The target, a glyoxalase/fosfomycin resistance/dioxygenase domain-containing protein from Enterococcus: MYQQLTANLMVDSIEETLVFYQEKLSFSLVASVPNDEGYLQFAIVEKDGLHLMFQERRNLIKEYPMLETSATKPGITLFIKVTDFDQLYQSLKSNVTLAADLHETFYGTKEFAILDNSGYVLTFAES
The starting binder, a helical minibinder of 74 residues: SLSKANQKSVEQHLLALKKARQKGDRPVFDLLVKRVLHFYKKADVLETMEKFAKENGEDQGLQEALEEFKKIVN

The predicted pose of the binder on its target:
Amino acid sequence: MYQQLTANLMVDSIEETLVFYQEKLSFSLVASVPNDEGYLQFAIVEKDGLHLMFQERRNLIKEYPMLETSATKPGITLFIKVTDFDQLYQSLKSNVTLAADLHETFYGTKEFAILDNSGYVLTFAES
Amino acid sequence: SLSKANQKSVEQHLLALKKARQKGDRPVFDLLVKRVLHFYKKADVLETMEKFAKENGEDQGLQEALEEFKKIVN
Repeated sequence: MYQQLTANLMVDSIEETLVFYQEKLSFSLVASVPNDEGYLQFAIVEKDGLHLMFQERRNLIKEYPMLETSATKPGITLFIKVTDFDQLYQSLKSNVTLAADLHETFYGTKEFAILDNSGYVLTFAES
Repeated sequence: SLSKANQKSVEQHLLALKKARQKGDRPVFDLLVKRVLHFYKKADVLETMEKFAKENGEDQGLQEALEEFKKIVN
């Protein structure tokens, strides 16, 4: 029986990613791991009980060589259902790059999508 | 032994374990245990966590999180 799913996203800079997620999306840092060169290689963040992990590209490729790439290339999107949708949209719309502006789906709910600092698409959807 | 930066990382993990335990969030607690042991040797983790907990003897939540960590990894 599956018990939990937590995404681990490849990024070029944990530090820049933490700035984006903390300042733009109000995530909190849970834990991080430095490398031998004075940079971070891994971090876990949390908001409202939802967790995301980030791992620096070179370190992640050492762990899983099949992920080899010359640059971070986001291959997934995230779909996030939220309460207080209108407040979130108003707070974000002028402060981040939109991948898709506010629109209504055919089943009557509102959505918009943003790009994070690495180019991952996050879609926020009305509950 | 771990560098100061790595000791701070392990201390941060113990603080996160404390919070997960207080919330009753077993899946997050177990994730944190697995991730800290992915990056650091168990002996170094235990040494660092015990030192940090001793320095914060008044923090009962920290003591309880460390005891639960030890039960899982030993």

The binding site lies mostly on the target's strands. Ala31, Val33, Pro34, Phe42 and Met53 give it a largely nonpolar surface, while Ser32, Gln41 and the helix residue Glu63 add polar and charged groups. Gln4 and Thr6 contribute from a loop. The starting binder covers this site with its first two helices. On helix 1, alanine 5 packs against target Pro34, serine 9 and glutamine 12 hydrogen-bond to Ser32, and histidine 13 rests on Ala31. On helix 2, proline 27 meets Gln4, valine 28 meets His51, leucine 31 sits on Thr6 and Met53, arginine 35 on Phe42 and Met53, histidine 38 on Glu63, and phenylalanine 39 on Val33, Gln41 and Phe42. Tyrosine 40, just beyond the helix, also touches Val33.

The structures here are computed, and each verdict below comes from predicted interface scores, not from measured affinity.

The first round makes two mutations in the starting design, histidine 13 to phenylalanine and phenylalanine 39 to tyrosine. The pair is predicted to be beneficial, and it becomes the incumbent. On helix 1, the new phenylalanine keeps the contact with target Ala31 and adds Val33. On helix 2, tyrosine 39 still packs on Val33, Gln41 and Phe42, and now hydrogen-bonds to Gln55 and Asn59. A plausible reading is that extra nonpolar contact and new polar contact both help, but the round cannot divide the credit between them.

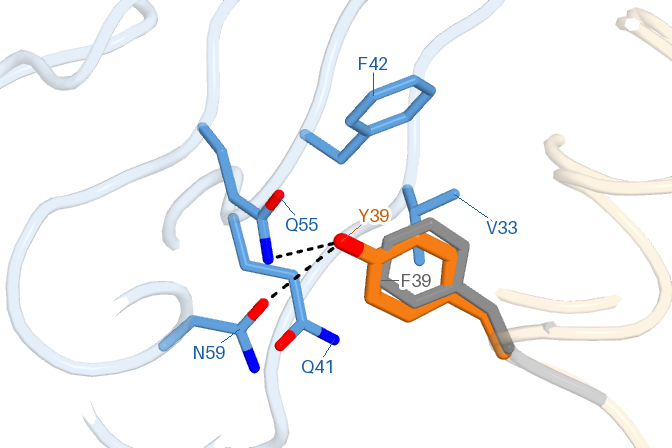
Phenylalanine 39 to tyrosine, with the old side chain in gray, the new one in orange and target residues Val33, Gln41, Phe42, Gln55 and Asn59 in blue. The close-ups each come from a single predicted structure, whose polar contacts are dashed; the text counts only contacts that most of the models share.

The second round changes alanine 5 to phenylalanine, near the start of helix 1. The mutation is predicted to be neutral, so the incumbent stays. In the incumbent, alanine 5 only grazes target Pro34, and the much larger phenylalanine does no more than that. Tyrosine 39 picks up packing on Asn59, with no visible benefit to the ranking. The added ring probably finds too little target surface here to matter.

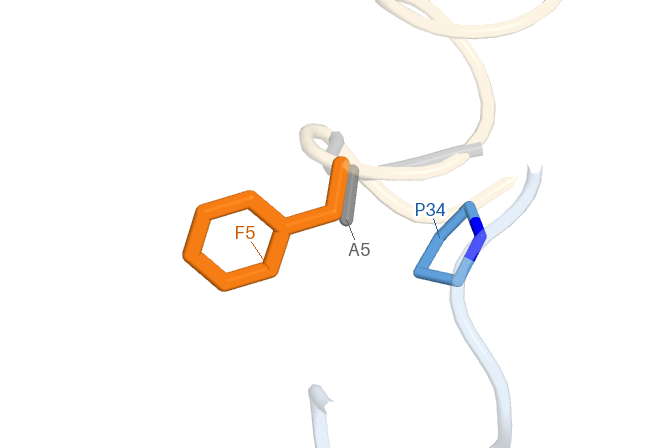
Alanine 5 to phenylalanine, near target Pro34.

Next comes proline 27 to asparagine, at the start of helix 2. It ranks level with the incumbent, which is kept. Proline 27 packs on target Gln4; asparagine keeps that contact and its side chain adds a hydrogen bond to the backbone of Gln3. One more polar contact at this edge is apparently not enough to shift the prediction.

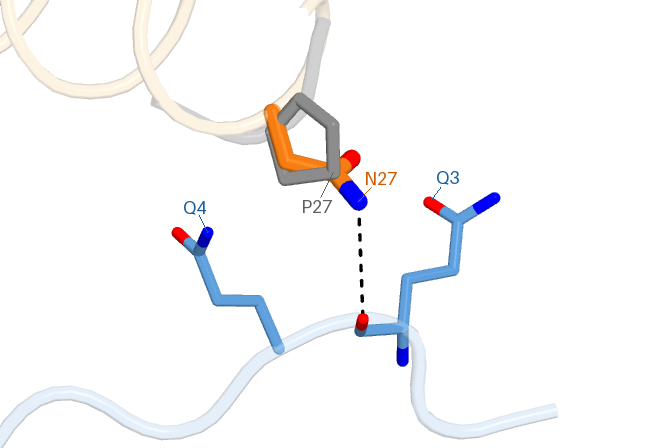
Proline 27 to asparagine, beside target Gln3 and Gln4.

The fourth round pairs asparagine 6 to threonine with tyrosine 39 to histidine. The double mutant is inferior by the score, and the incumbent stands. Position 6 makes only marginal contact with target Pro34 before and after. At position 39, histidine still packs on Val33 and Phe42 but loses the packing on Gln41 and the hydrogen bonds to Gln55 and Asn59. Arginine 35 also gives up its hydrogen bond to Gln55. The losses around position 39 are the likelier cause, although the two mutations were not tested apart.

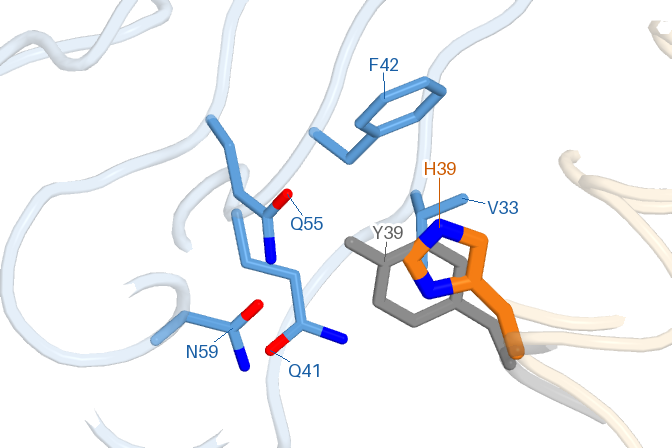
Tyrosine 39 to histidine, with target Val33, Gln41, Phe42, Gln55 and Asn59.

Phenylalanine 13 to threonine is tried alone, and it is expected to reduce affinity; the incumbent remains. Phenylalanine 13 packs on target Ala31 and Val33, whereas threonine just reaches Ala31. New contacts appear elsewhere, from alanine 16 to Val30 and from tyrosine 39 to Asn59, but they do not make up the difference. The small, partly polar threonine likely leaves this nonpolar patch poorly covered.

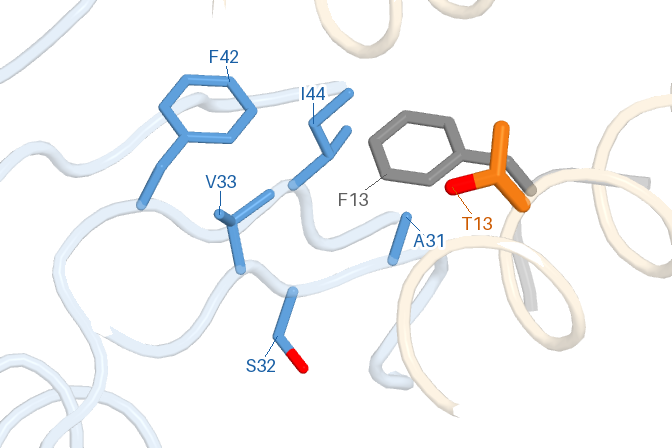
Phenylalanine 13 to threonine, with target Ala31, Ser32, Val33, Phe42 and Ile44.

The sixth round combines glutamine 12 to tryptophan on helix 1 with valine 28 to leucine on helix 2. Together they make the modelled interface deteriorate, and the incumbent is retained. Glutamine 12 packs on target Ala31 and hydrogen-bonds to both the backbone and the side chain of Ser32. Tryptophan makes only slight contact with Val30 and Ser32. Leucine 28, by contrast, keeps His51 and gains Val30. The loss of polar contact with Ser32 is a reasonable suspect, since tryptophan cannot replace both of glutamine's hydrogen bonds, but the pairing leaves this unproven.

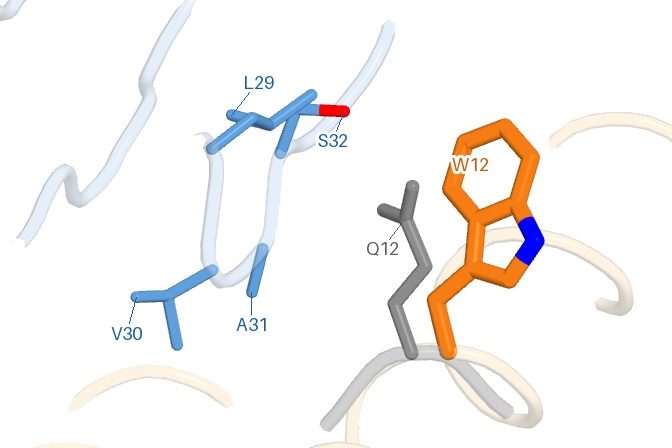
Glutamine 12 to tryptophan, with target Leu29, Val30, Ala31 and Ser32.

Valine 28 to glutamine and tyrosine 39 to valine come next, both on helix 2. This pair ranks far lower than the incumbent, which stays in place. Glutamine 28 holds on to target His51 and adds hydrogen bonds to His51 and Gln4. Valine 39 keeps only Val33, losing Gln41, Phe42 and both hydrogen bonds. Leucine 31 also loses Thr6 and Met53, and arginine 35 loses Met53, while alanine 5 packs more firmly on Pro34. The small valine probably cannot fill tyrosine's place, though the share due to each mutation is unknown.

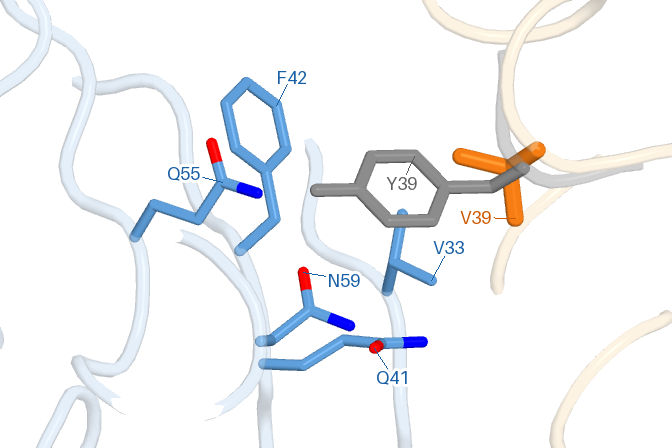
Tyrosine 39 to valine, with target Val33, Gln41, Phe42, Gln55 and Asn59.

The eighth round joins glutamine 12 to phenylalanine with leucine 31 to phenylalanine. The result is predicted to be strongly deleterious, and the incumbent holds. Phenylalanine 12 loses target Ala31 and both hydrogen bonds to Ser32, keeping a faint touch on Val30. Phenylalanine 31 still packs on Met53 but exchanges Thr6 for Ile44. Since position 31 remains well packed, the lost polar contact at position 12 may weigh more, but only separate tests could show it.

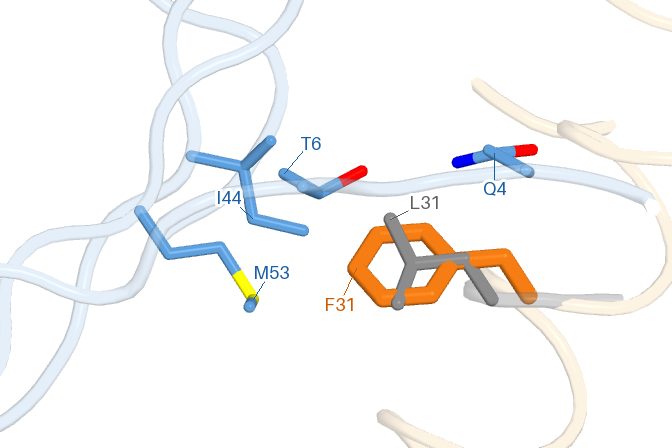
Leucine 31 to phenylalanine, with target Gln4, Thr6, Ile44 and Met53.

Alanine 5 to glutamine returns to the start of helix 1. By the score it is neither superior nor inferior, so the incumbent is unchanged. Here the contacts do grow: glutamine packs on target Pro34 and its side chain hydrogen-bonds to the backbone of Gly38, while tyrosine 39 gains Asn59. The contacts do not explain why this brings no predicted gain.

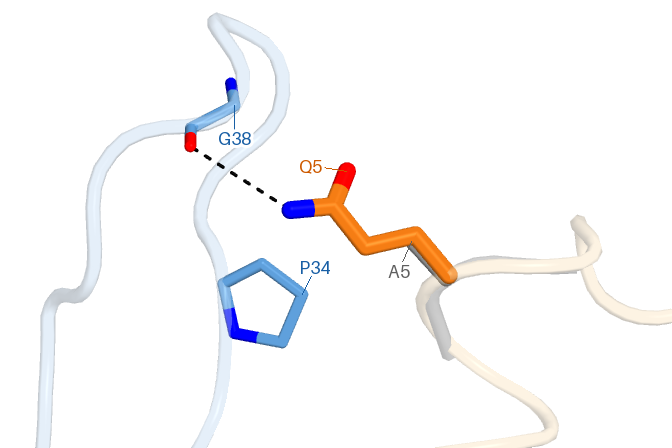
Alanine 5 to glutamine, with target Pro34 and Gly38.

Two neighbors on helix 2 change together in the tenth round, histidine 38 to arginine and tyrosine 39 to asparagine. The double mutant ranks lower, and the incumbent is kept. Histidine 38 packs on target Glu63 and hydrogen-bonds to it; arginine forms a salt bridge with the same residue. Asparagine 39 retains only Val33, without the packing on Gln41 and Phe42 or the hydrogen bonds to Gln55 and Asn59, and tyrosine 40 loses Val33. Asparagine's small polar side chain seems a poor substitute for the aromatic ring, and the new salt bridge does not rescue the pair.

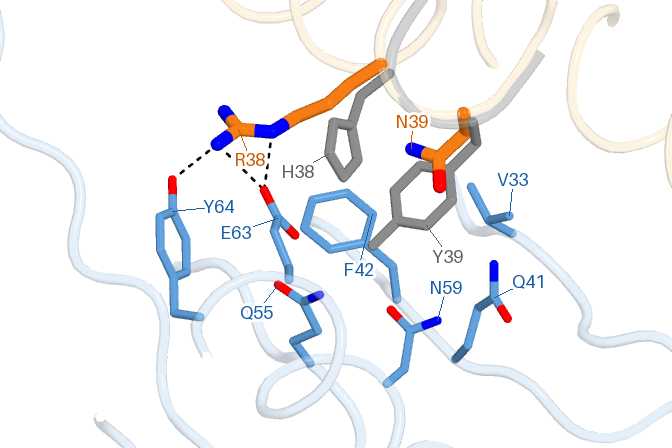
Histidine 38 to arginine and tyrosine 39 to asparagine, with target Val33, Gln41, Phe42, Gln55, Asn59, Glu63 and Tyr64.

Alanine 5 to lysine is predicted to be neutral, leaving the incumbent as it was. Lysine grazes target Pro34 and Gly38, where alanine grazes Pro34 alone. The longer, charged side chain gains no firm contact, which fits the flat outcome.

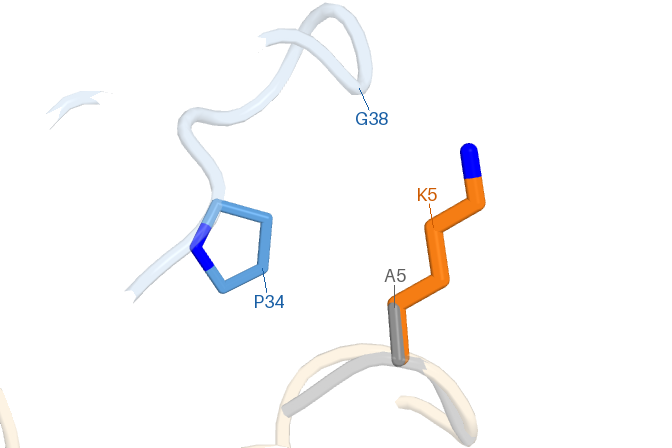
Alanine 5 to lysine, with target Pro34 and Gly38.

In the twelfth round, alanine 5 becomes proline and phenylalanine 13 becomes tyrosine, both on helix 1. The modelled interface deteriorates badly, and the incumbent survives. The prediction no longer places this binder reliably on the target, so there are no trustworthy new contacts to compare with phenylalanine 13's packing on Ala31 and Val33. Proline is known to disturb helices, which is one possible cause, but the added hydroxyl of tyrosine cannot be ruled out.

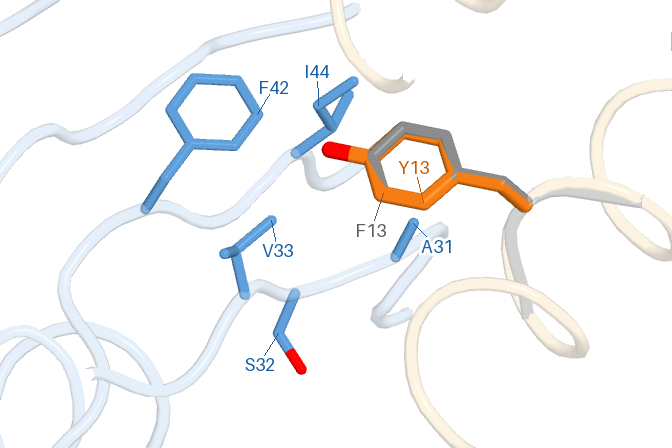
Phenylalanine 13 to tyrosine, laid onto the earlier design's pose, with target Ala31, Ser32, Val33, Phe42 and Ile44.

Glutamine 60 to glutamate lies on helix 4, away from the site. The score hardly distinguishes it from the incumbent, which stays. Neither side chain has a lasting contact with the target, so the added negative charge has little there to act on directly.

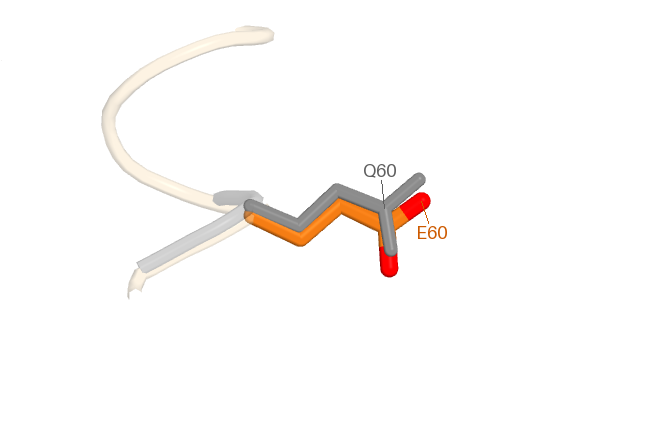
Glutamine 60 to glutamate, with no target residue close enough to be drawn.

Leucine 31 to alanine is made alone, in the middle of helix 2. It is expected to reduce affinity, and the incumbent is retained. Leucine 31 packs on target Thr6 and Met53; alanine keeps no steady contact with the target, and arginine 35 loses its packing on Met53 too. The shorter side chain presumably leaves nonpolar surface uncovered.

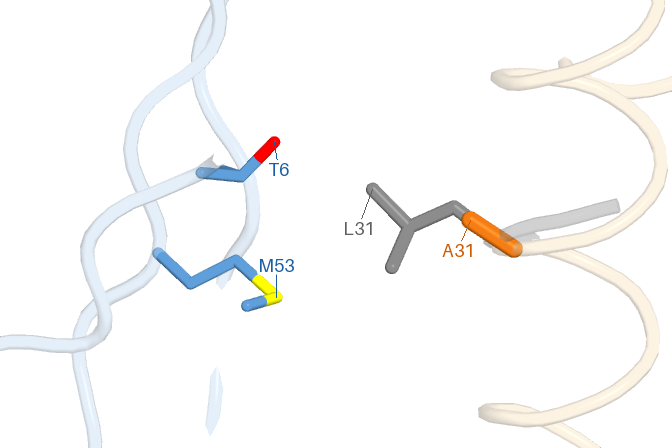
Leucine 31 to alanine, with target Thr6 and Met53.

The fifteenth round changes valine 28 to phenylalanine, again alone. It is superior by the score and becomes the new incumbent. Valine 28 packs only on target His51. Phenylalanine keeps that contact and adds Val30 and Ile44, while the residue's own backbone hydrogen-bonds to Gln4. Aspartate 25 also gains a hydrogen bond to Gln4, and tyrosine 39 packs on Asn59. The larger nonpolar side chain probably helps by covering more of the nonpolar surface.

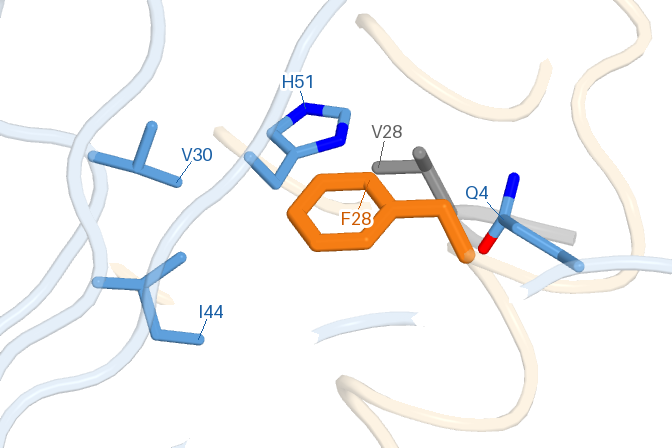
Valine 28 to phenylalanine, with target Gln4, Val30, Ile44 and His51.

With phenylalanine 28 now in the incumbent, the next round tries phenylalanine 28 to tyrosine together with arginine 35 to isoleucine. The pair comes out about even, so the incumbent is not replaced. Tyrosine 28 keeps the backbone hydrogen bond to target Gln4 and the packing on His51, but loses Val30 and Ile44. Isoleucine 35 packs on Phe42 and Ile44, giving up Met53, the hydrogen bond to Gln55 and the salt bridge with Glu63. Leucine 31 loses Met53 and tyrosine 39 loses Asn59. So many losses without a predicted penalty are not explained by the contacts.

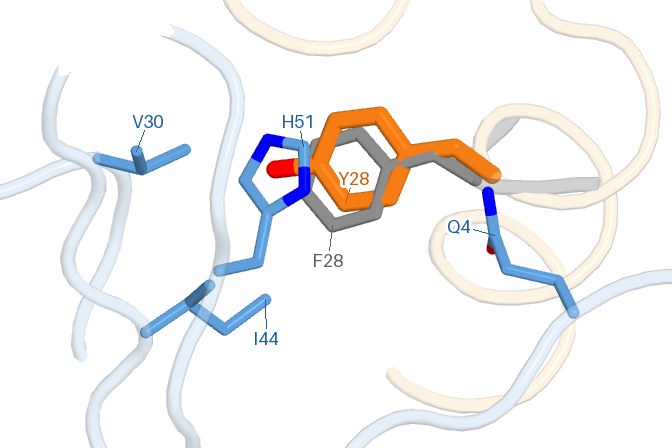
Phenylalanine 28 to tyrosine, with target Gln4, Val30, Ile44 and His51.

Histidine 38 to phenylalanine is also predicted to be neutral, and the incumbent remains. Histidine 38 both packs on target Glu63 and hydrogen-bonds to it; phenylalanine keeps the packing alone. That hydrogen bond seems to count for little in the prediction, perhaps because arginine 35 already pairs with Glu63.

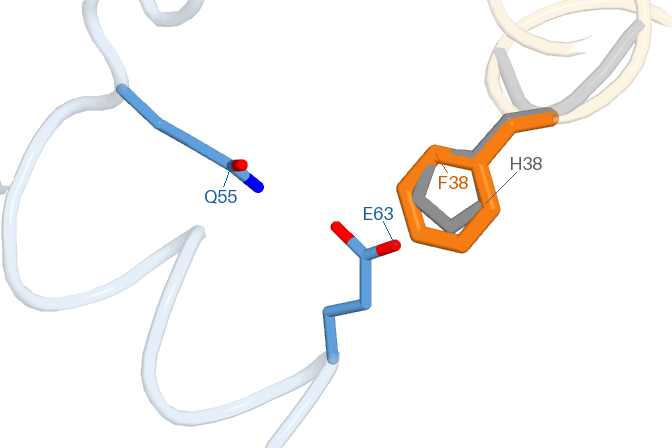
Histidine 38 to phenylalanine, with target Gln55 and Glu63.

The best design is therefore the one from the fifteenth round, which carries phenylalanine 13, phenylalanine 28 and tyrosine 39. It ranks far higher than the starting binder, and its predicted interface is confident.

The final binder: SLSKANQKSVEQFLLALKKARQKGDRPFFDLLVKRVLHYYKKADVLETMEKFAKENGEDQGLQEALEEFKKIVN

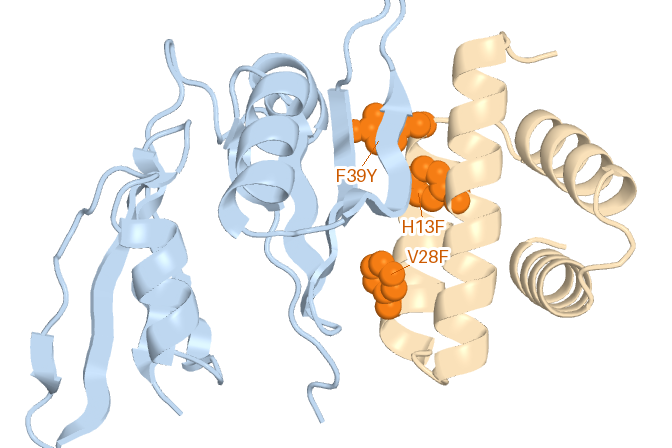
The whole final complex, with the target in pale blue, the binder in pale orange and the side chains that differ from the start as orange spheres.

What the predictions favor against this target is a pair of helices that cover its nonpolar strand surface and keep a few well-placed polar contacts. Position 28 offers the clearest gain: a large nonpolar side chain, phenylalanine, improves on valine by reaching Val30 and Ile44 as well as His51. Position 13 favors phenylalanine over threonine against Ala31 and Val33, and position 31 favors leucine over alanine against Thr6 and Met53. Both of those comparisons come from single mutations.

Position 39 appears to want tyrosine, which combines packing on Val33, Gln41 and Phe42 with hydrogen bonds to Gln55 and Asn59. Histidine, valine and asparagine all appear in lower-ranking designs, though always beside a second mutation. Glutamine 12 is best kept for its hydrogen bonds to Ser32; both large aromatic replacements accompany losses, again in pairs.

Other positions are more forgiving. Position 5 accepts phenylalanine, glutamine or lysine without predicted gain, but proline there is a risk, having been tried only in a pair that failed badly. Asparagine at 27 and phenylalanine at 38 are also neutral, as is glutamate at 60, outside the interface. The predictions thus favor spending mutations on the central nonpolar contacts, avoiding small replacements there, and not counting on an extra hydrogen bond or charge at the edge to raise the rank.